# Minibinder designs against a family 4 glycosyltransferase

The target is a family 4 glycosyltransferase from the Fusarium fujikuroi species complex.

Target sequence: MRVFLIQTAKGLFSSSGGYKANNALLRYLSSRGHCVRQLCYSYRGEVESYMDSSDEGDSRLCTRVLHMRSESDRPGQDVQVHELCMEDGVETLALDSEAFDAAFGGKFDSSNQLARISAEYIENGTSPGPLMDFISFLQEEIRRFSPTHIISNDGLSMKASLASELAHLSMSRIAVVHTAEQLPFGPFAGGLPGHSSTTREADLFKQLDGI

Starting binder: SEVDPLLDNDYFRIYIIHLPDGGPPVIVVKLPDDDSDDDDVSLLLALPTDDGELEVFFISKDGEISVLTLPLDLSQEEFSEKISEFIEELEESH

Backbone model:
């Protein structure tokens, strides 16, 4: 298998249970000889900390730049994308979280504006320029890796994987949803219905596919 | 697209969405709500294989992984029974 797991908004050393479980799966699959890749954040000092704690000479770091436009007259942001091989051969793309947040004028997940922009993309397939630059980057990295399986931990990556740019790919798409309140996916917005209304999710999925 | 529940209980909800173009299905895994700040959660994941099977991964709170391989042609009832037995056996093995 070639597994690409997307868990943006989590740093390299995130201690959240969902992040830890995802990393345990990736390490397991890598140890079984599968190709695995993840996309996450790099918080300030995390890449340096990881490189300092790993064996010298075995650490490989490659840094690229993702240019993200601004929504206003402000200059765009150059977001560093760190490519590194983490424990047990987990290939990792880590976005510099400070520069990523700066493209939106502040923390991506702490602003009502950022939440609204994300919801617009999930619902409509379009959004202001900086988010679309990220979505285009994500779709190109998916295409470049040529996964057999994509595991999405957010609605943005799930919607991006279903979009017309990637719809022709014969990859399996898996969405992981931690709570009803954390349903950032367009069809999942508004939470899960009560037990008698699980069919509401099915109806929302049909609307997401537009099919 | 058609949405079928593979597993729906108090702990895990798994759905399969069949795309109209006959492409690979979308699998949705709903985890239990986290009602604490506790970092430790279990994860259940299902990955379809090229051989027409479903690999079900249980990741324990300790990060240990157990795998159950099922044929994709099982009924919903058969999937639910086998996955529930699998999880129950794993919880009892302590």
């Amino acid at each position: 298998m070639r597994v690409f797991l997307i868990q943006t908004a989590k740093g390299l050393f995130s201690s959240s249970g969902g992040y830890k479980a995802n990393n345990a799966l990736l390490r397991y699959l890598s140890s079984r000889g599968h190709c695995v890749r993840q996309l996450c954040y790099s918080y300030r000092g995390e890449v340096e900390s990881y490189m300092d704690s790993s064996d010298e000479g075995d650490s490989r770091l490659c840094t690229r730049v993702l240019h993200m436009r601004s929504e206003s007259d402000r200059p765009g942001q150059d977001v560093q994308v760190h490519e590194l091989c983490m424990e047990d051969g987990v290939e990792t793309l880590a976005l510099d979280s400070e520069a990523f947040d700066a493209a939106f004028g502040g923390k991506f997940d702490s602003s009502n504006q950022l939440a609204r922009i994300s919801a617009e993309y999930i619902e409509n397939g379009t959004s202001p320029g900086p988010l679309m630059d990220f979505i285009s980057f994500l779709q190109e990295e998916i295409r470049r890796f040529s996964p057999t399986h994509i595991i999405s931990n957010d609605g943005l990556s799930m919607k991006a994987s279903l979009a017309s740019e990637l719809a022709h790919l014969s990859m399996s798409r898996i969405a992981v949803v931690h709570t009803a309140e954390q349903l950032p996916f367009g069809p999942f917005a508004g939470g899960l219905p009560g037990h008698s209304s699980t069919t509401r999710e099915a109806d929302l999925f049909k609307q997401l596919d537009g099919i | 697209s058609e949405v079928d529940p593979l597993l729906d209980n108090d702990y895990f909800r798994i759905y399969i969405i069949h795309l109209p173009d006959g492409g690979p299905p979308v699998i949705v895994v709903k985890l239990p709500d986290d009602d604490s700040d506790d970092d430790d959660v279990s994860l259940l994941l299902a990955l379809p294989t090229d051989d027409g099977e479903l690999e079900v991964f249980f990741i324990s709170k300790d990060g240990e992984i157990s795998v159950l391989t099922l044929p994709l042609d099982l009924s919903q009832e058969e999937f639910s029974e086998k996955i529930s037995e699998f999880i129950e056996e794993l919880e009892e093995s302590h």

All structures here are models, and the effects on binding estimated from them have not been tested by experiment.

## Design 1: I27K

I27K has a strongly negative predicted effect. In the starting binder, I27 sits in the second strand, forms backbone hydrogen bonds with target R173 and A175, and rests its side chain against target I174. With lysine there, the complex cannot be modeled with confidence. Lysine can make the same backbone bonds, so the likely problem is a charge in a hydrophobic site.

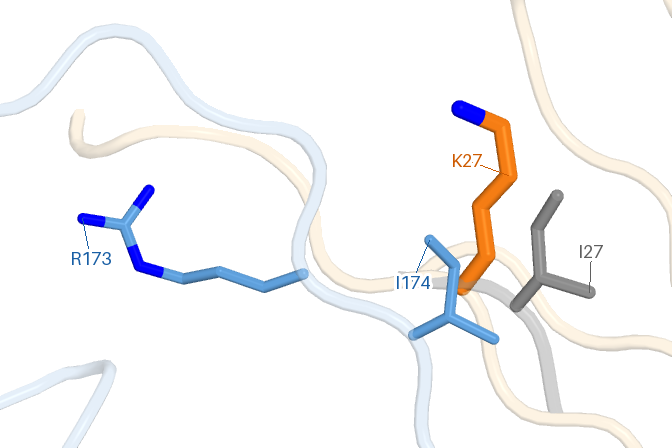
I27K beside target R173 and I174, with the old side chain in gray, the new one in orange and target residues in blue. In every panel, a dashed line is a polar contact in that particular model; some don't hold up in repeat predictions, and the text doesn't count them.

## Design 2: I27V/D33T/L47A

For I27V/D33T/L47A, the predicted effect is also strongly negative, and no reliable binding mode emerges. Valine keeps position 27 hydrophobic. The binder's loop residue D33 had a hydrogen bond to the backbone of target A180, though it lay near the like charge of E181. Binder L47, in the third strand, nestled among target M1, H149, I151 and I174. Alanine is too small to fill that space, a plausible cause that this combination cannot isolate.

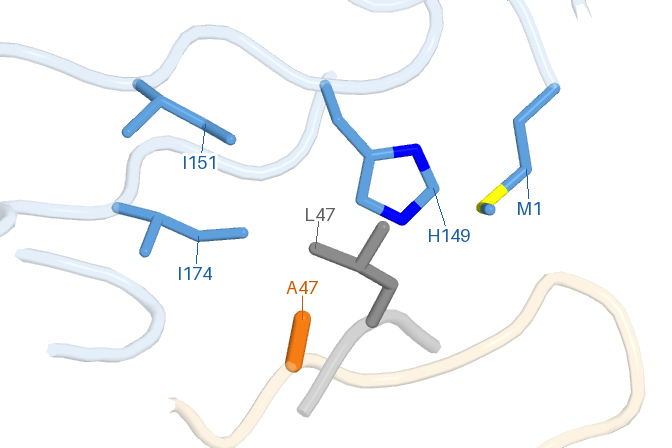
L47A with target M1, H149, I151 and I174.

## Design 3: P32Y/D39Y

The predicted effect of P32Y/D39Y is negative. Both positions lie in a binder loop, where P32 grazed target H178 and D39 shared a backbone hydrogen bond with target G17. Neither tyrosine finds a lasting partner. The binder also loses contacts from V3 to target F205 and from L31 to target H178, along with the salt bridge from D40 to target K20. The bulky rings may disturb the loop's fit.

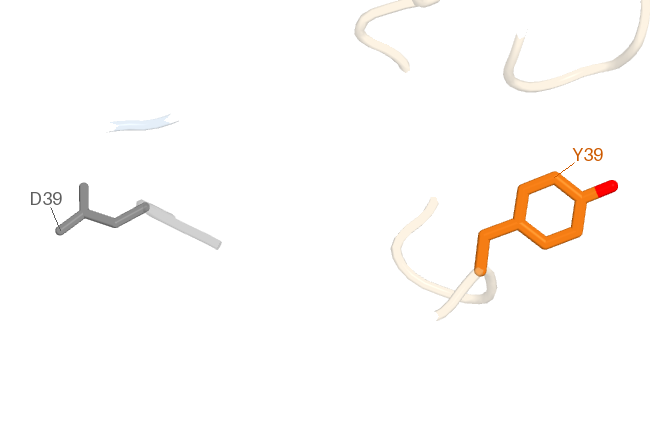
D39Y, with the old binder laid onto the new pose and no target residue close enough to draw.

## Design 4: V29P/L31F/A46M

V29P/L31F/A46M gives a strongly negative predicted effect. Binder V29 made backbone hydrogen bonds with target A175 and V177, L31 continued that pairing and lay along target V176, V177 and H178, and A46 only brushed target I174. The variant has no dependable placement. Proline lacks an amide hydrogen and fits poorly in a paired strand, making it the leading suspect, although the two larger side chains may contribute.

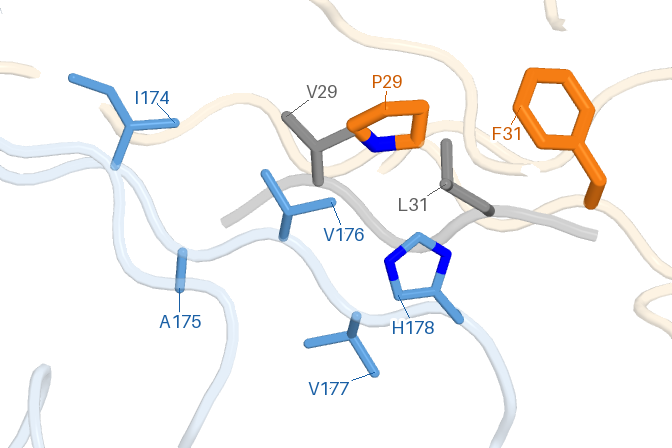
L31F and V29P, laid onto the earlier design's pose, with target I174, A175, V176, V177 and H178.

## Design 5: K30V

With K30V, the predicted effect is neutral. Binder K30, in the second strand, lay against target V177 and A180, while the shorter valine only skims V177. Elsewhere, binder V28 gains contact with target L183 and binder V3 loses target F205. These changes may offset one another. The starting binder remains the running best.

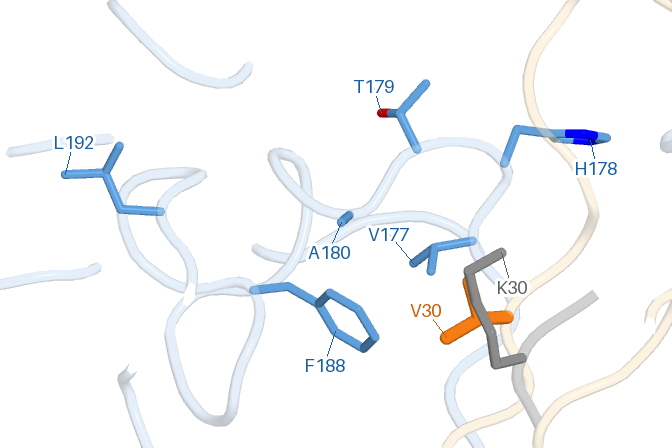
K30V with target V177, H178, T179, A180, F188 and L192.

## Design 6: V29I/L45V/I65V

The predicted effect of V29I/L45V/I65V is positive, and this design becomes the running best. Isoleucine at binder position 29 keeps the backbone bonds to target A175 and V177 and adds contact with target I174. In the third strand, V45 still meets target L25, and in the fifth, V65 keeps target Y28 but gives up A24. Binder L43 also reaches target N22. All three side chains remain hydrophobic and suit a strand, so the gain probably reflects a better fit, though no single edit can be credited.

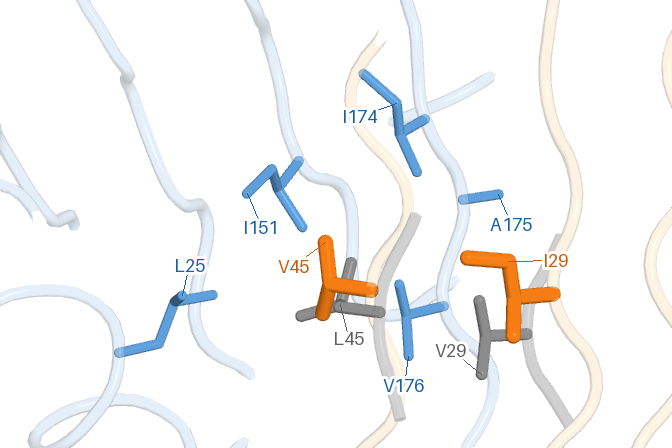
V29I and L45V with target L25, I151, I174, A175 and V176.

## Design 7: D34N/F57S

D34N/F57S is strongly negative in its predicted effect. The binder's loop residue D34 had no persistent partner, whereas F57, in the fourth strand, covered L25, Y28 and L29 on a target helix. The variant cannot be placed with confidence. A small, polar serine cannot cover that hydrophobic patch, so losing the ring is the more likely cause.

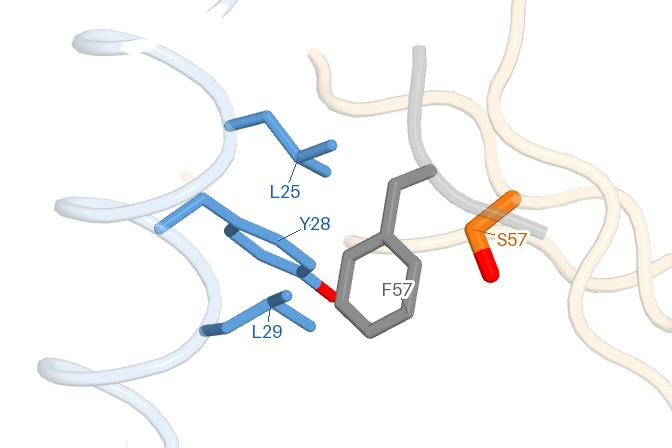
F57S with target L25, Y28 and L29.

## Design 8: P32G

P32G leaves the prediction essentially unchanged and is not carried forward. The binder's proline made only glancing contact with target H178, and glycine makes none that lasts. This loop position seems to depend little on proline's ring or rigidity.

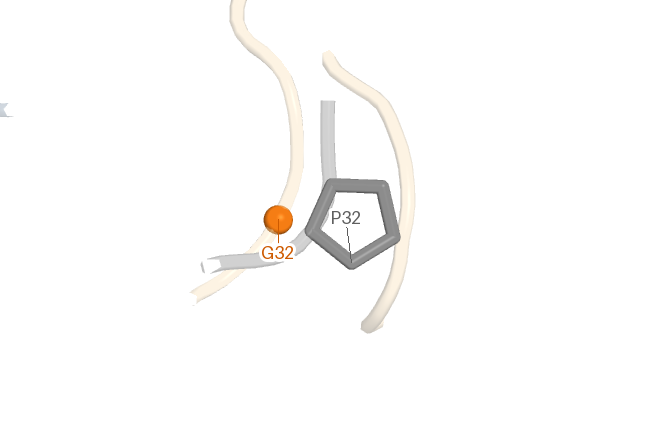
P32G, with no target residue close enough to draw.

## Design 9: I27F/I29M/V65Y

For I27F/I29M/V65Y, the predicted effect is neutral, so the running best stands. Binder F27 and M29 preserve the strand pairing and the contacts with target I174, and M29 adds target V176. Binder Y65 extends from target Y28 to R32. As the binder repositions, it gains backbone bonds to target H178 but loses, among other contacts, the salt bridge to target K20. Larger uncharged side chains appear to be tolerated here without a net benefit.

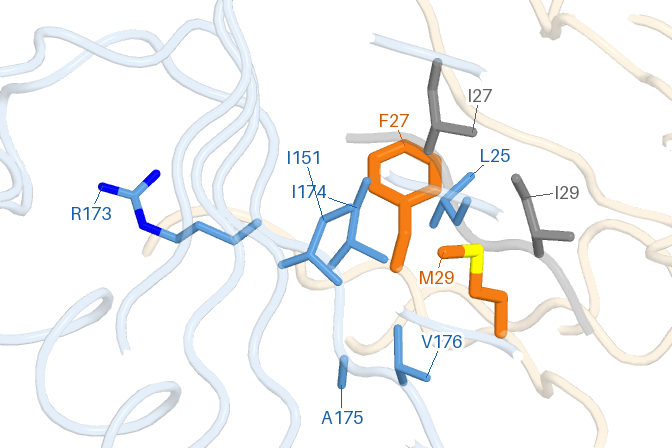
I29M and I27F with target L25, I151, R173, I174, A175 and V176.

## Design 10: L47H/P48E

L47H/P48E has a negative predicted effect. Histidine at binder position 47 keeps target M1 and H149 and hydrogen-bonds to the latter, but loses the leucine's contacts with target I151 and I174. Binder P48 lay against target S172 and made a backbone hydrogen bond to H149, and glutamate retains neither. Although binder V45 now reaches target I174, the new interactions apparently do not make up for what the leucine and proline supplied.

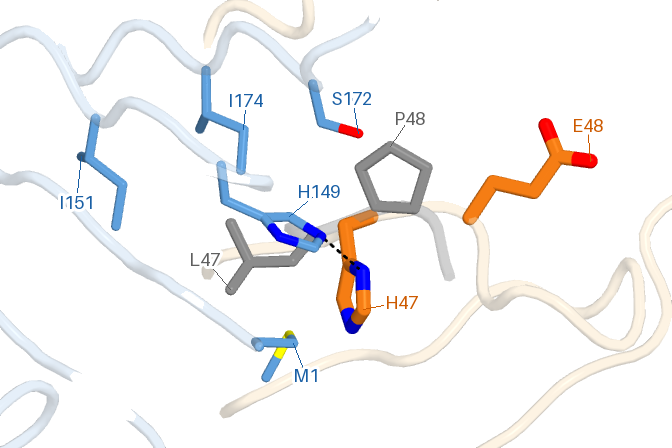
L47H and P48E with target M1, H149, I151, S172 and I174.

## Design 11: S1G/P48N

The predicted effect of S1G/P48N is negative too. Glycine at the binder's N-terminus loses the serine's hydrogen bond to target D209. Binder N48 keeps the backbone bond to target H149 and replaces the proline's packing against target S172 with a hydrogen bond, while the binder settles differently. Both replacements for P48 occur in poorer designs, suggesting that its ring helps, but neither is tested alone.

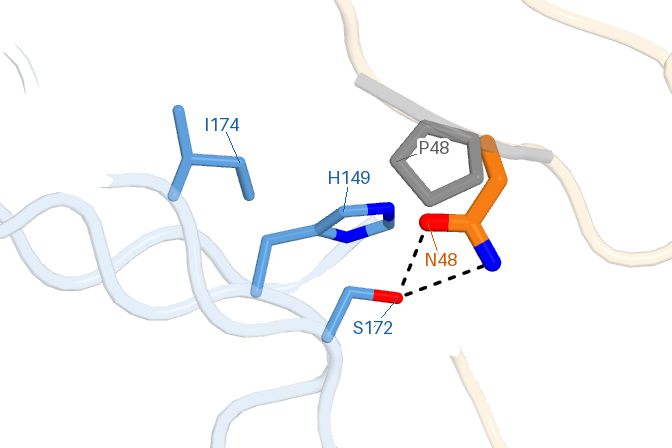
P48N with target H149, S172 and I174.

## Design 12: K30V

Added to V29I/L45V/I65V, K30V has a positive predicted effect and gives the new running best. Binder K30 lay against target V177, A180 and E201, whereas valine makes only light contact with V177, H178 and A180. The binder moves, bringing P24 to target S172, V28 to target F185 and the P32 backbone to target H178. Binder Y15 and V41 lose contacts, and the salt bridge to target K20 breaks.

Valine favors strands and may help the binder reseat itself. Since the same edit is neutral in the starting binder, its value evidently depends on the surrounding sequence.

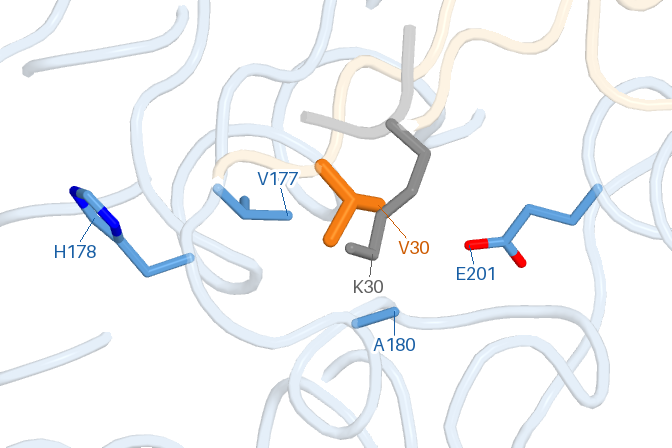
K30V with target V177, H178, A180 and E201.

## Design 13: I17L/S42A

I17L/S42A makes no appreciable difference to the prediction and is set aside. In the binder's first strand, leucine keeps the isoleucine's contacts with target L204 and L208 and exchanges Q207 for F205. Alanine at loop position 42 drops a faint contact with target A21. Either hydrophobic isomer seems to serve at position 17.

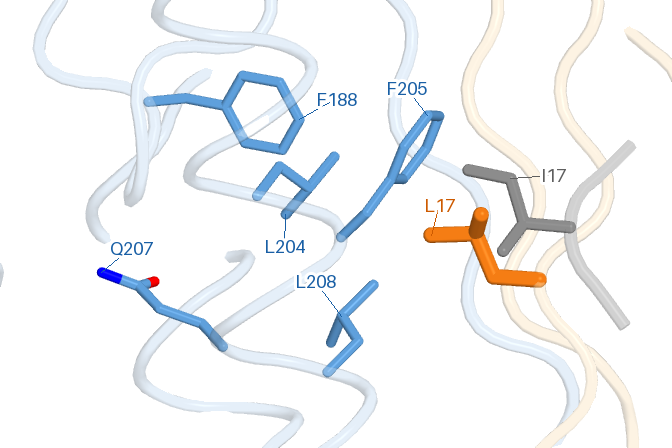
I17L with target F188, L204, F205, Q207 and L208.

## Design 14: I27V

On its own, I27V has a neutral predicted effect, and the running best keeps isoleucine. Valine preserves both the backbone bonds to target R173 and A175 and the contact with target I174. This points toward D33T or L47A as the trouble in design 2, although the background sequence differs.

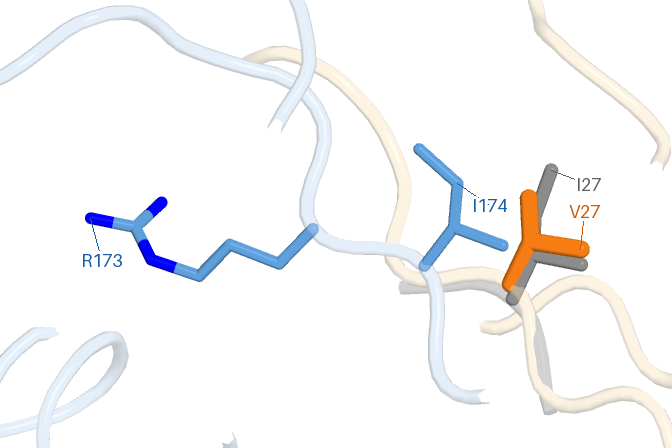
I27V with target R173 and I174.

## Design 15: L19Q/A46S

For L19Q/A46S, the predicted effect is negative. The binder's loop residue L19 lightly met target R200 and L204, while glutamine lies against target L162 in a rearranged complex. Binder S46, like the alanine, just brushes target I174. Binder R13 gains a salt bridge with target E201, but binder P24 trades target M171 and S172 for R173, and binder V28 loses target F185. The edited residues' own contacts explain little, though making two hydrophobic positions polar may unsettle the binder.

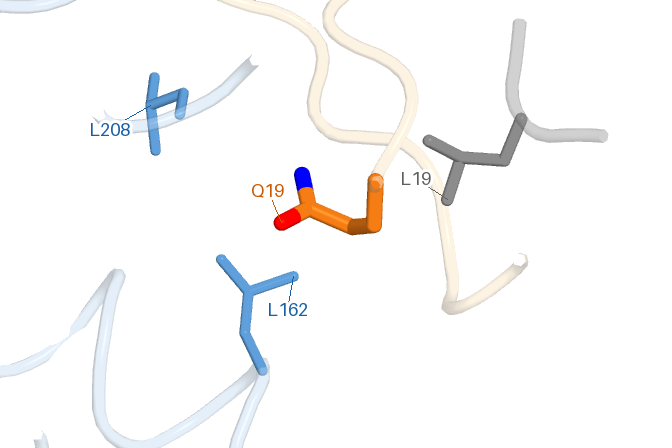
L19Q, with the old binder laid onto the new pose, shown with target L162 and L208.

## Design 16: E2K/F57E

E2K/F57E produces a strongly negative predicted effect. Binder position 2, previously without a stable partner, now grazes target D209. Binder E57 still touches target Y28, hydrogen-bonds to it and forms a salt bridge with target R32, but abandons L25 and L29. In the altered arrangement, binder I27 also loses target I174, and binder P24 loses target M171 and S172. Together with design 7, this suggests that polar interactions cannot replace the phenylalanine's hydrophobic cover.

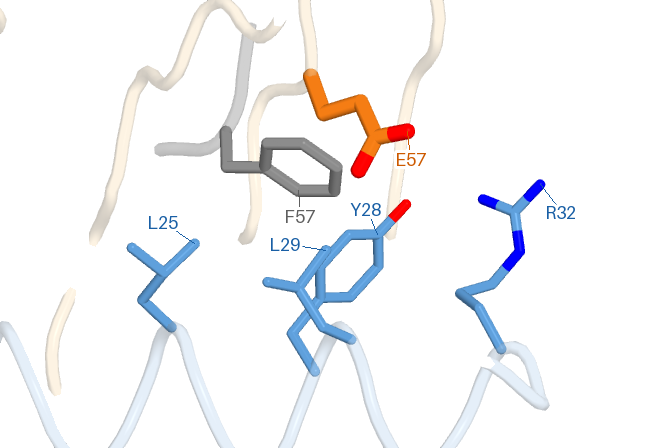
F57E with target L25, Y28, L29 and R32.

## Design 17: Y15R/I59V

The predicted effect of Y15R/I59V is positive, making it the running best. In the binder's first strand, Y15 had only marginal contact with target F188, and arginine has no consistent partner. In the fourth strand, V59 meets target A21 and L25 as isoleucine did. The binder adjusts its position, so that V41 regains target G17 and P32 loses its backbone bond to target H178. These contacts do not clearly explain the gain or show which edit provides it.

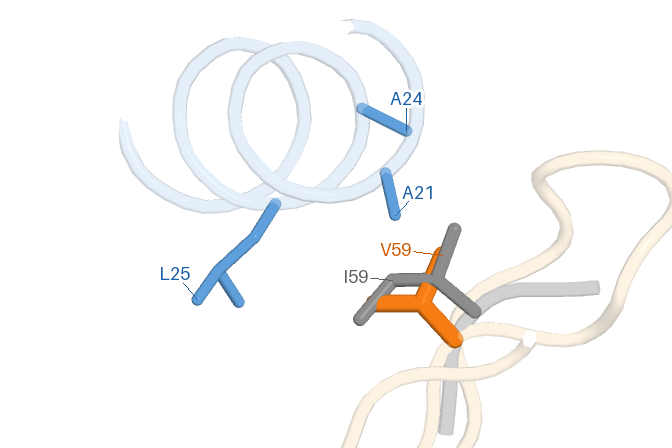
I59V with target A21, A24 and L25.

## Design 18: V28L/I29V/L31I

V28L/I29V/L31I has a negative predicted effect. Binder position 28 trades target L183 for A175, V29 keeps the isoleucine's contacts, and I31 loses the leucine's contact with target V176. The backbone pairing survives, but the binder sits differently: V26 gains target M158, L162 and R173, while I17 loses target L208 and P24 loses target M171 and S172. Side-chain shape along this stretch probably influences how the rest of the binder lands.

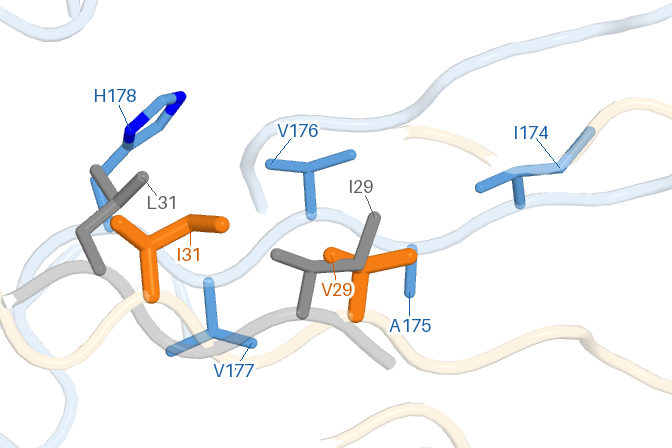
L31I and I29V with target I174, A175, V176, V177 and H178.

## The resulting binder

The best design overall is design 17, which carries Y15R/V29I/K30V/L45V/I59V/I65V. Its predicted binding is far better than that of the starting binder, and its interface is modeled with confidence.

Final binder: SEVDPLLDNDYFRIRIIHLPDGGPPVIVIVLPDDDSDDDDVSLLVALPTDDGELEVFFVSKDGEVSVLTLPLDLSQEEFSEKISEFIEELEESH

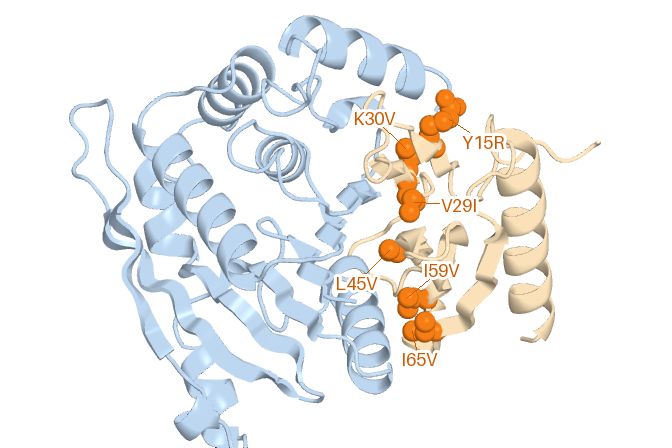
The whole final complex, with the target in pale blue, the binder in pale orange and side chains that differ from the start as orange spheres.

## What this target wants from a binder

The predictions favor a binder strand that pairs with target R173, A175 and V177 through the backbone of binder positions 27, 29 and 31. Position 27 needs a hydrophobic side chain against target I174: isoleucine and valine both serve, as does phenylalanine in one combination. The best model continues with V28, I29, V30 and L31, although the benefit of V30 depends on context.

They also favor hydrophobic cover for the target helix bearing A21, L25, Y28 and L29. Binder F57 appears central, supported by L43 and valines at 45, 59, 65 and 67. Nearby, binder L47 fills the site formed by target M1, H149, I151 and I174, with P48 against target S172. At the edges, binder I17 meets target L208 and binder P24 meets target M171 and S172. The salt bridge from binder D40 to target K20 is present in the best model, but design 12 improves without it.

The models argue most directly against lysine at binder position 27. On evidence from combined edits, they also disfavor proline in the paired strand, small or polar residues at 47 and 57, replacement of P48, and tyrosines at both 32 and 39. New hydrogen bonds and salt bridges do not rescue the designs that give up central hydrophobic contacts, so the predictions favor keeping those contacts and adjusting side-chain size around them.